The target was an AbrB/MazE/SpoVT family DNA-binding domain-containing protein from Bacillaceae.

Target sequence: MTVYKRRIYNNGQIAVPKKLQKQLNFNAGDLLFIYILDKSIIIKANHDNKDLNQCYLSGNRISIPKEIRNILGITSDTPLIMGITDDKNGIFIKIEI

Starting minibinder sequence: QEFTPEAADRLVRALEYSTPDDGEPDEAEIALVFKRQFPGATGEQFLEVYRRVVRRVEERRRQ

The predicted pose of the binder on its target:
């Protein structure tokens, strides 16, 4: 399993490797669902619950909503790992332990 | 998809969430996202959404 070590920028954005974007067919300007599952942030292009928060991919970055950062205790000093979800349909982001 | 009050509300929140904490709403980026979501909508409907995003970002900054 390939994971990428990341930190968020001070403005709440996180860089998404182009390799992951290509693997998941994410394109600039796409709206993506973003939510917490089991202490991880999950980002997917499709979801049955259309009321989930969404963000878009801009400049190879995604803004993580402040409410999600607050719930998980994530700051620019928090070491994170990013990778592809087990179902191969999304990105996970979690704190590196 | 169809431009409805509910869909517009969801988009306004998504656009606010996509604006960095220390940044400003990017009209060109927002227009791209808006057109992809609501290809049949009018420019007036876009401006309504854009103004709502600006307002929410400004209010967020005061809190």
């Amino acid at each position: 399993m390939t994971v990428y070590k990341r930190r968020i920028y001070n403005n709440g954005q996180i860089a998404v490797p182009k390799k992951l974007q290509k693997q998941l067919n994410f394109n600039a300007g796409d709206l993506l669902f973003i939510y917490i599952l089991d202490k991880s942030i999950i980002i997917k292009a499709n979801h049955d619950n259309k009321d989930l928060n969404q963000c878009y991919l801009s400049g190879n970055r995604i803004s993580i909503p402040k409410e999600i950062r607050n719930i998980l205790g994530i700051t620019s000093d928090t070491p994170l790992i990013m990778g592809i979800t087990d179902d191969k349909n999304g990105i996970f982001i979690k704190i590196e332990i | 998809q169809e431009f409805t009050p509910e869909a517009a509300d969801r988009l306004v929140r998504a656009l606010e969430y996509s604006t960095p904490d220390d940044g400003e709403p990017d009209e060109a980026e927002i227009a791209l996202v808006f057109k992809r979501q609501f290809p049949g909508a009018t420019g007036e409907q876009f401006l309504e959404v854009y103004r709502r995003v600006v307002r929410r970002v400004e209010e967020r900054r005061r809190q």

Every structure and outcome described here was predicted by computation, and binding was never measured.

## Mutant 1: Asp22Lys, Val33Lys

With Asp22Lys in the loop and Val33Lys in helix 2, the binder greatly underperformed the starting template in silico. Asp22 had rested against target Asn11, and Val33 against target Gly29, Leu31 and Tyr56. The mutant could not be placed reliably on the target. Burying a charge in that largely nonpolar patch may have been costly, though the substitutions were not tested separately.

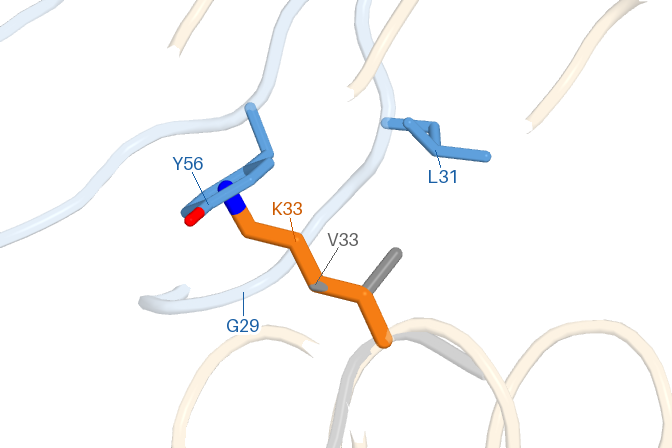
Val33Lys overlaid on the template's pose, with the old side chain gray, the new one orange and target Gly29, Leu31 and Tyr56 blue. Each close-up shows one of several predicted models, with close polar atoms joined by dashes; the discussion ignores those that don't recur across predictions.

## Mutant 2: Thr19Asn, Arg36Lys

Thr19Asn in the loop and Arg36Lys in helix 2 together outperformed the template in silico, and both were carried forward. Residue 19 only grazed target Ser63 in either form. Lys36 kept arginine's salt bridge to target Asp30 and hydrogen bond to the Ala28 backbone, and added packing against Gly29. The slimmer cation may have fitted this target loop more closely, but the gain belonged to the pair.

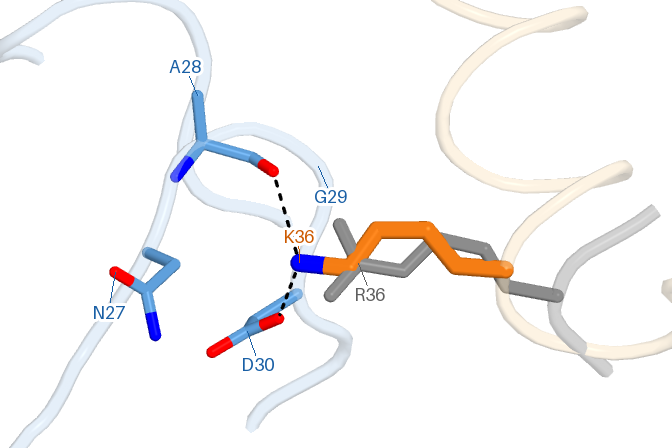
Arg36Lys beside target Asn27, Ala28, Gly29 and Asp30.

## Mutant 3: Glu2Arg, Pro20Ser

The loop substitutions Glu2Arg and Pro20Ser were expected to give a weaker binder and were dropped. Neither residue at position 2 made lasting contact with the target. Pro20 had lain against target Asn11 and Gln13, whereas serine hydrogen-bonded to the Lys66 backbone. Binder Ala14 lost target Gln54, and binder Ser18 lost target Cys55 and Ser63, suggesting that the rigid proline had helped position the end of helix 1.

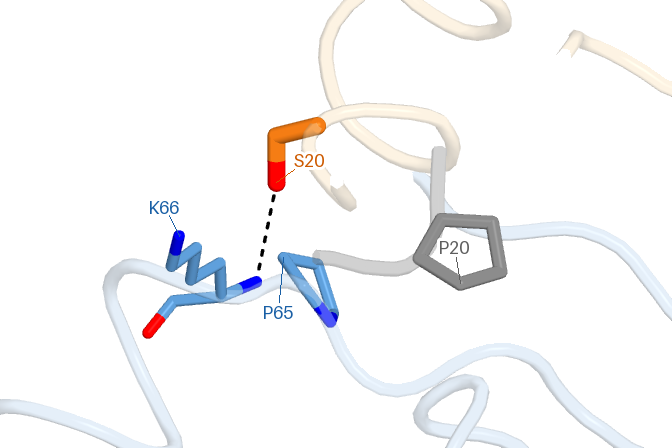
Pro20Ser near target Pro65 and Lys66, with the template overlaid on the mutant's pose.

## Mutant 4: Ala14Ile, Val33Met

Combining Ala14Ile in helix 1 with Val33Met made the design underperform by a wide margin in silico, so the template stood. Ala14 had sat against target Gln54, and Val33 against target Gly29, Leu31 and Tyr56. No dependable arrangement of the complex emerged. Both replacements were nonpolar but larger, so crowding at either site was plausible.

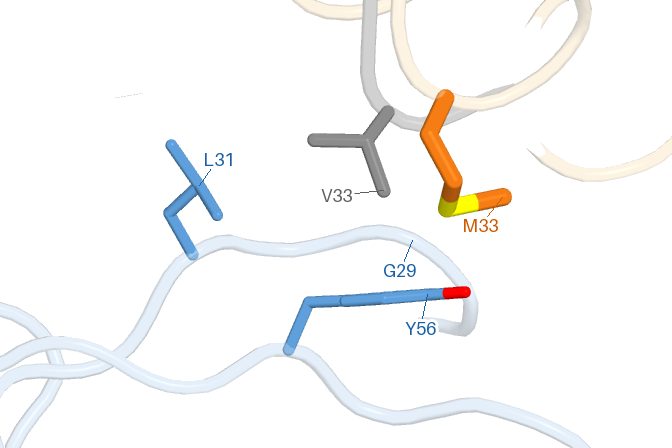
Val33Met with target Gly29, Leu31 and Tyr56.

## Mutant 5: Ala14Glu, Lys36Ala

A far weaker binder was expected from Ala14Glu with Lys36Ala, and neither was kept. The mutant's position on the target was uncertain, leaving only the old contacts as a guide. Glutamate brought bulk and charge where a methyl group had met target Gln54, while alanine could not replace lysine's salt bridge to target Asp30. Either could have contributed.

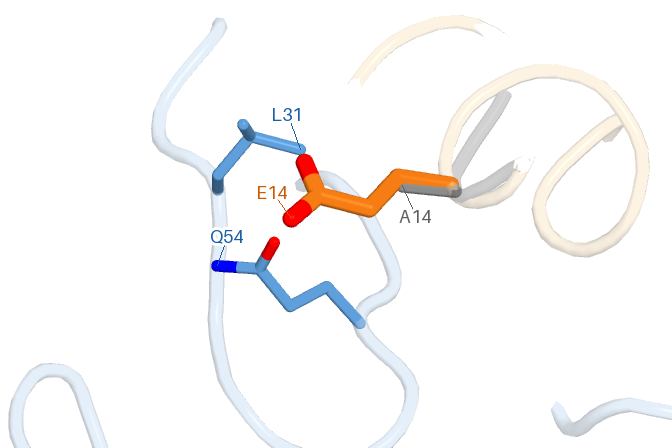
Ala14Glu overlaid on the template's pose, near target Leu31 and Gln54.

## Mutant 6: Leu15Trp, Ser18Trp

The helix 1 pair Leu15Trp and Ser18Trp underperformed severely in silico and was discarded. Leu15 had touched target Tyr56, and Ser18 had nestled against target Cys55 and Tyr56 while its backbone hydrogen-bonded to Ser63. The prediction gave no trustworthy placement for the mutant, perhaps because two indole rings could not fit where the helix approached the target so closely.

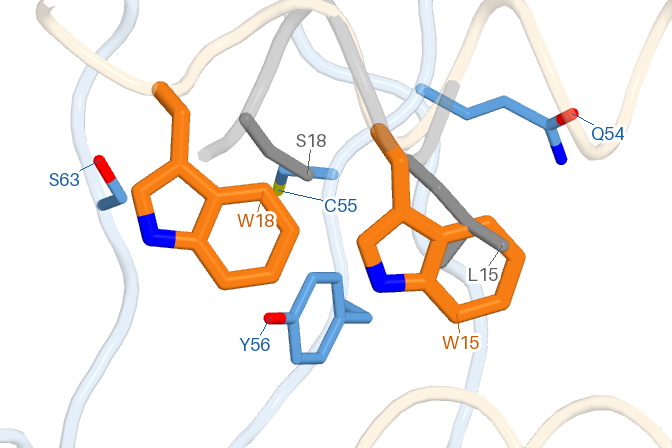
Leu15Trp and Ser18Trp overlaid on the template's pose, with target Gln54, Cys55, Tyr56 and Ser63.

## Mutant 7: Tyr17Asn

Tyr17Asn in helix 1 was expected to make a stronger binder, and it entered the template. Tyrosine had hydrogen-bonded to target Asn53 and Glu67 and packed against Asn53 and Pro65. Asparagine retained the Asn53 bond and the Pro65 contact. Elsewhere, binder Asp22 gained a hydrogen bond and packing with target Asn11, and binder Glu29 settled against target Ser58. A compact polar residue may have let the binder seat better overall.

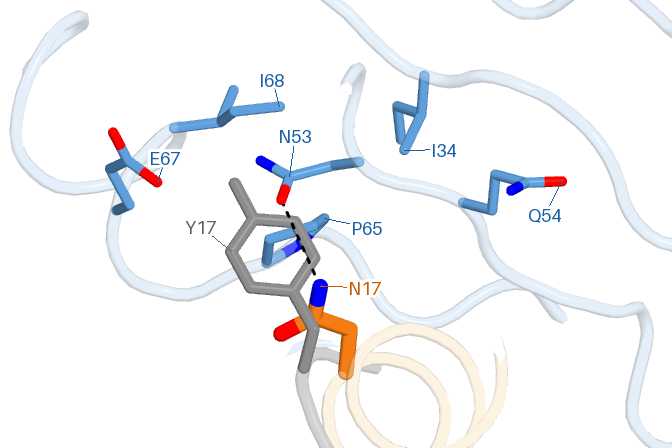
Tyr17Asn among target residues including Asn53, Gln54, Pro65 and Glu67.

## Mutant 8: Leu15Tyr

On its own, Leu15Tyr greatly underperformed in silico, leaving the template unchanged. Both side chains lay against target Tyr56. Binder Asn17 gained a hydrogen bond to the target Gln54 backbone, while binder Asp22 lost its hold on target Asn11. These shifts hardly explained so large a drop, though a rigid ring may have fitted poorly beside Tyr56.

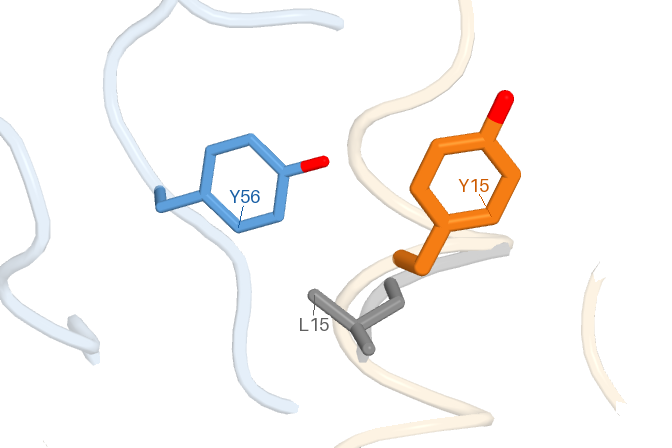
Leu15Tyr next to target Tyr56.

## Mutant 9: Leu15Met, Leu32Gly

The mutant carrying Leu15Met and, in helix 2, Leu32Gly outperformed in silico and became the template. Methionine preserved the packing against target Tyr56, while glycine gave up leucine's contacts with target Ala28 and Gly29. Binder Arg10, Asn17 and Gln37 gained hydrogen bonds to the target backbone at Lys50, Gln54 and Gly29, respectively. A flexible side chain at 15, less bulk at 32, or both may have allowed a closer approach.

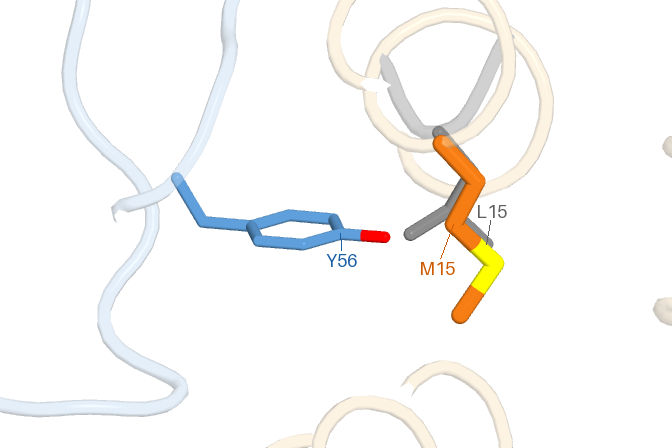
Leu15Met next to target Tyr56.

## Mutant 10: Asn19Val, Lys36Arg

Asn19Val with Lys36Arg roughly matched the template in silico and was not adopted. Residue 19 still only brushed target Ser63. Arginine held the salt bridge to target Asp30 and the bond to the Ala28 backbone, but lacked the Gly29 packing. Either cation therefore seemed acceptable at 36, unless the two substitutions offset each other.

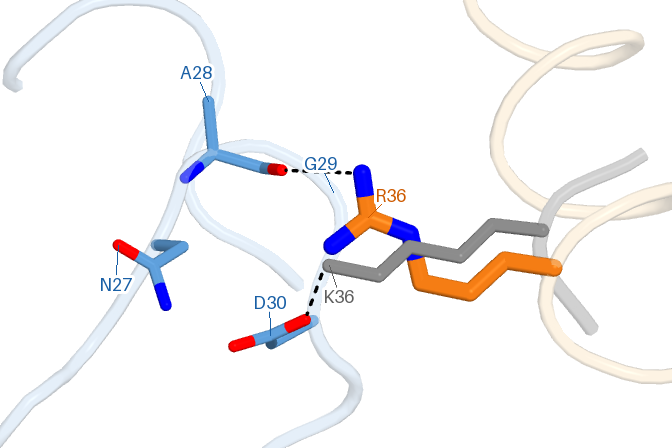
Lys36Arg beside target Asn27, Ala28, Gly29 and Asp30.

## Mutant 11: Val33Leu

Val33Leu was expected to yield a much weaker binder, so valine stayed. In this template Val33 touched only target Tyr56, and leucine reached Gly29 and Leu31 as well. However, binder Arg10 lost its bond to the target Lys50 backbone, and binder Glu29 and Lys36 lost their packing against target Ser58 and Gly29, respectively. The longer side chain may have acted as a wedge, gaining local contact at the expense of the wider interface.

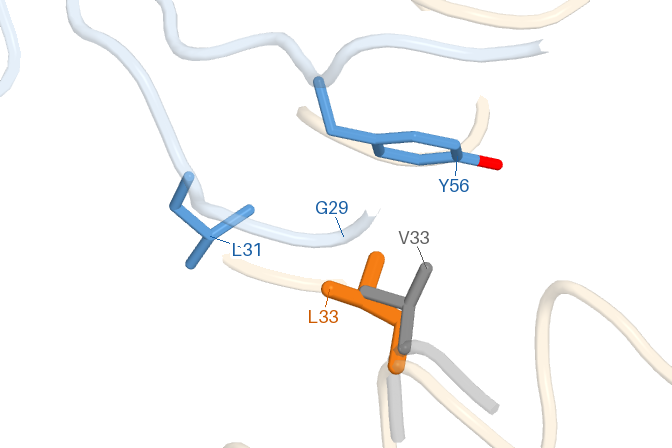
Val33Leu with target Gly29, Leu31 and Tyr56.

## Mutant 12: Ala14Ser

The Ala14Ser mutant underperformed in silico and was set aside. Serine still packed against target Gln54 and added a hydrogen bond to its backbone, and binder Val33 picked up target Gly29 and Leu31. Yet binder Asn17 lost its own Gln54 bond and its contact with target Pro65, and binder Arg10 lost its bond to target Lys50. The new hydroxyl may have competed with Asn17 for the same stretch of backbone.

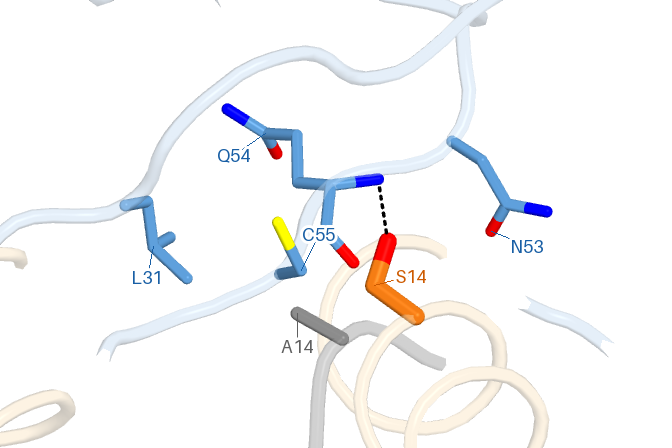
Ala14Ser near target Leu31, Asn53, Gln54 and Cys55.

## Mutant 13: Glu29His, Lys36Gln

Together, Glu29His and Lys36Gln in helix 2 were expected to produce a far weaker binder, and both were rejected. Histidine kept the hydrogen bond to target Ser58 but lost glutamate's packing against Tyr56 and Ser58. Glutamine maintained the contacts with target Ala28 and Gly29, but met Asp30 with a hydrogen bond in place of a salt bridge. Lost packing and lost charge pairing were both plausible causes.

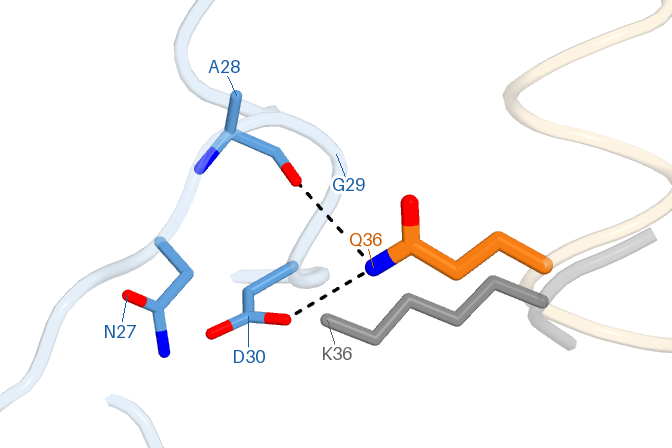
Lys36Gln beside target Asn27, Ala28, Gly29 and Asp30.

## Mutant 14: Asp21Gln

In the binder's loop, Asp21Gln underperformed heavily in silico and was not retained. The backbone hydrogen bond and packing with target Asn11 survived, but the salt bridge to target Arg69 became a hydrogen bond. Binder Arg10 and Lys36 lost their bonds to the target backbone, and binder Glu29 traded packing against target Ser58 for a bond to Tyr56. A short, negative side chain apparently suited Arg69 better than a longer, neutral one.

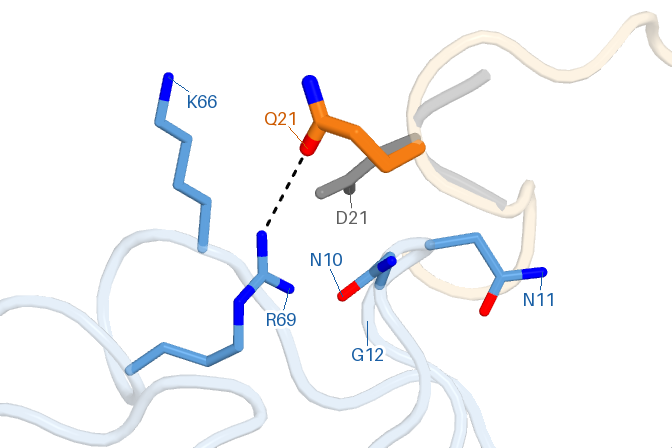
Asp21Gln among target Asn10, Asn11, Gly12, Lys66 and Arg69.

## Mutant 15: Asp21Ser, Gln37Arg

Pairing Asp21Ser with Gln37Arg in helix 2 was expected to weaken binding, and the template stood. Serine kept the contacts with target Asn11 and added a bond to its backbone, and binder Asp22 also engaged Asn11, but the salt bridge to target Arg69 disappeared. Arg37 still touched target Leu31 but lacked glutamine's bond to the backbone of Gly29, which also lost contact with binder Lys36. Losses at either site could have outweighed the gains.

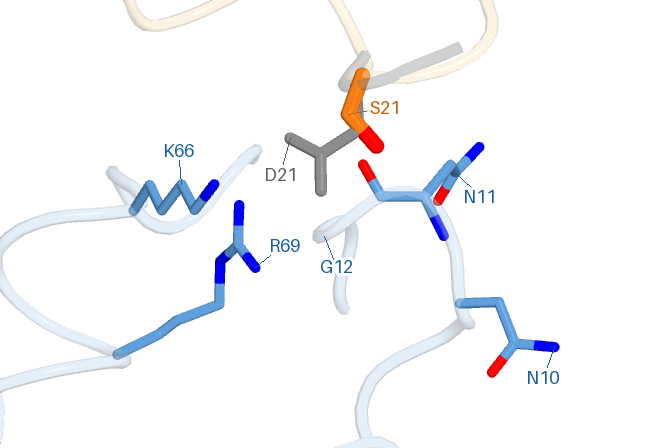
Asp21Ser among target Asn10, Asn11, Gly12, Lys66 and Arg69.

## Mutant 16: Met15Leu

The reversion Met15Leu underperformed in silico, so methionine remained. Leucine still met target Tyr56, and binder Glu29 gained a hydrogen bond to that residue, but binder Asn17 and Gln37 lost their bonds to the target backbone at Gln54 and Gly29. Because Gly32 was unchanged, this isolated a predicted benefit of methionine in this background, perhaps from its unbranched chain adapting to the tyrosine ring.

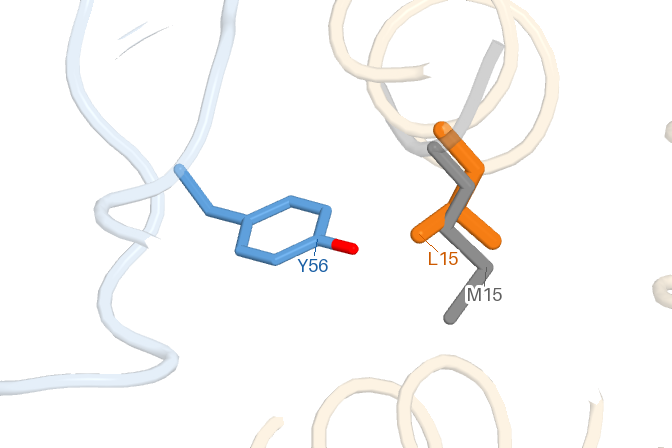
Met15Leu next to target Tyr56.

## Mutant 17: Asp21Ser, Glu29Gln

A weaker binder was expected when Asp21Ser was combined with Glu29Gln, and neither was carried forward. Ser21 and Asp22 again made extra contacts with target Asn11, while the bridge to target Arg69 was lost. Gln29 hydrogen-bonded to target Ser58 but no longer packed against it or Tyr56. Both substitutions removed a negative charge, and their effects could not be separated.

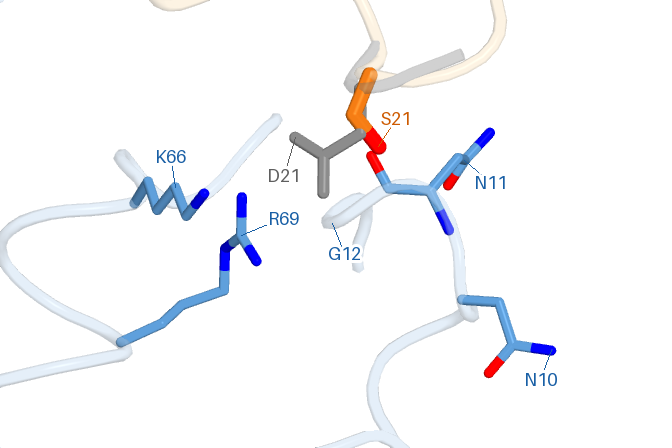
Asp21Ser with target residues including Asn11 and Arg69.

## Mutant 18: Asn17Gln, Lys36Ala

Asn17Gln plus Lys36Ala underperformed in silico and left the template as it was. Gln17 stayed against target Pro65 but lost the hydrogen bonds to Asn53 and the Gln54 backbone, possibly because the extra methylene displaced its amide. Ala36 touched target Gly29 but made neither the Ala28 bond nor the Asp30 salt bridge. Both sites thus kept packing while losing polar contacts.

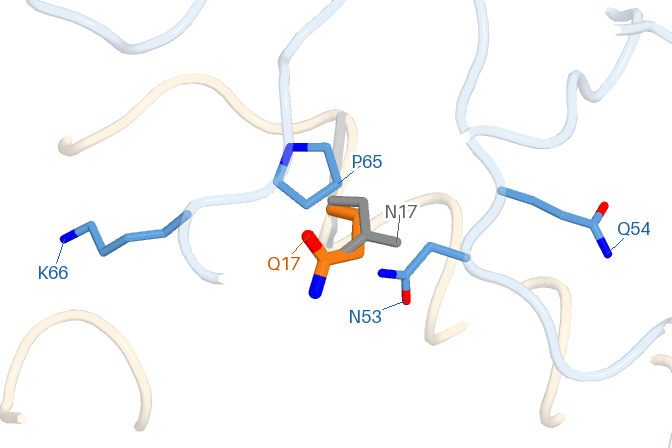
Asn17Gln near target Asn53, Gln54, Pro65 and Lys66.

## Final design and target preferences

The best design was mutant 9, which carried Leu15Met, Tyr17Asn, Thr19Asn, Leu32Gly and Arg36Lys. It far outperformed the starting design in silico, and its interface was predicted with confidence.

Final sequence: QEFTPEAADRLVRAMENSNPDDGEPDEAEIAGVFKKQFPGATGEQFLEVYRRVVRRVEERRRQ

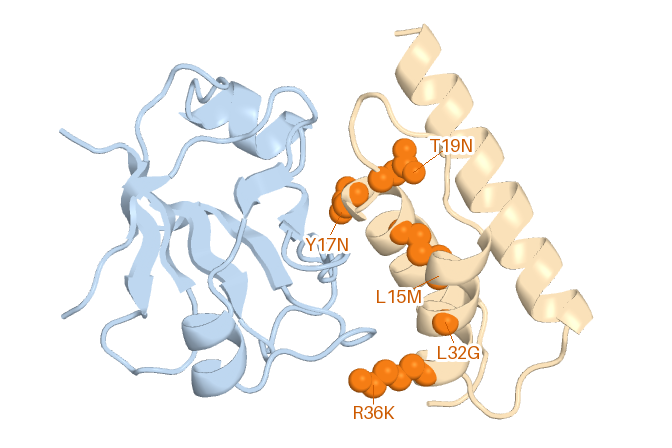
The whole final complex, with the target pale blue, the binder pale orange and side chains that differ from the start as orange spheres.

In binder helix 1, the predictions favored a small Ala14 against target Gln54, a flexible, nonpolar Met15 against Tyr56, and the short amide of Asn17 bonded to Asn53 and the Gln54 backbone. Binder Ser18 sat against target Tyr56 and bonded to its backbone. Binder Arg10 paired with target Asp51, and binder Leu11 covered target Leu31, though neither was varied. In the binder's loop, the preferred residues were Pro20 against target Asn11 and Gln13, and an acidic Asp21 facing target Arg69.

In helix 2, the predictions favored a compact Val33 against target Tyr56. Paired substitutions also supported binder Glu29 at target Tyr56 and Ser58, a cation at 36 facing target Asp30, and binder Gln37 at target Gly29 and Leu31. The separate contributions of binder Asn19 and Gly32 remained unresolved.

The predictions disfavored aromatic rings at 15, the larger side chains tried at 14 and 33, and every mutant that removed the charge at 21 or 36. Extra local contacts often came with losses elsewhere, so the fit of the whole interface was the better guide to predicted binding.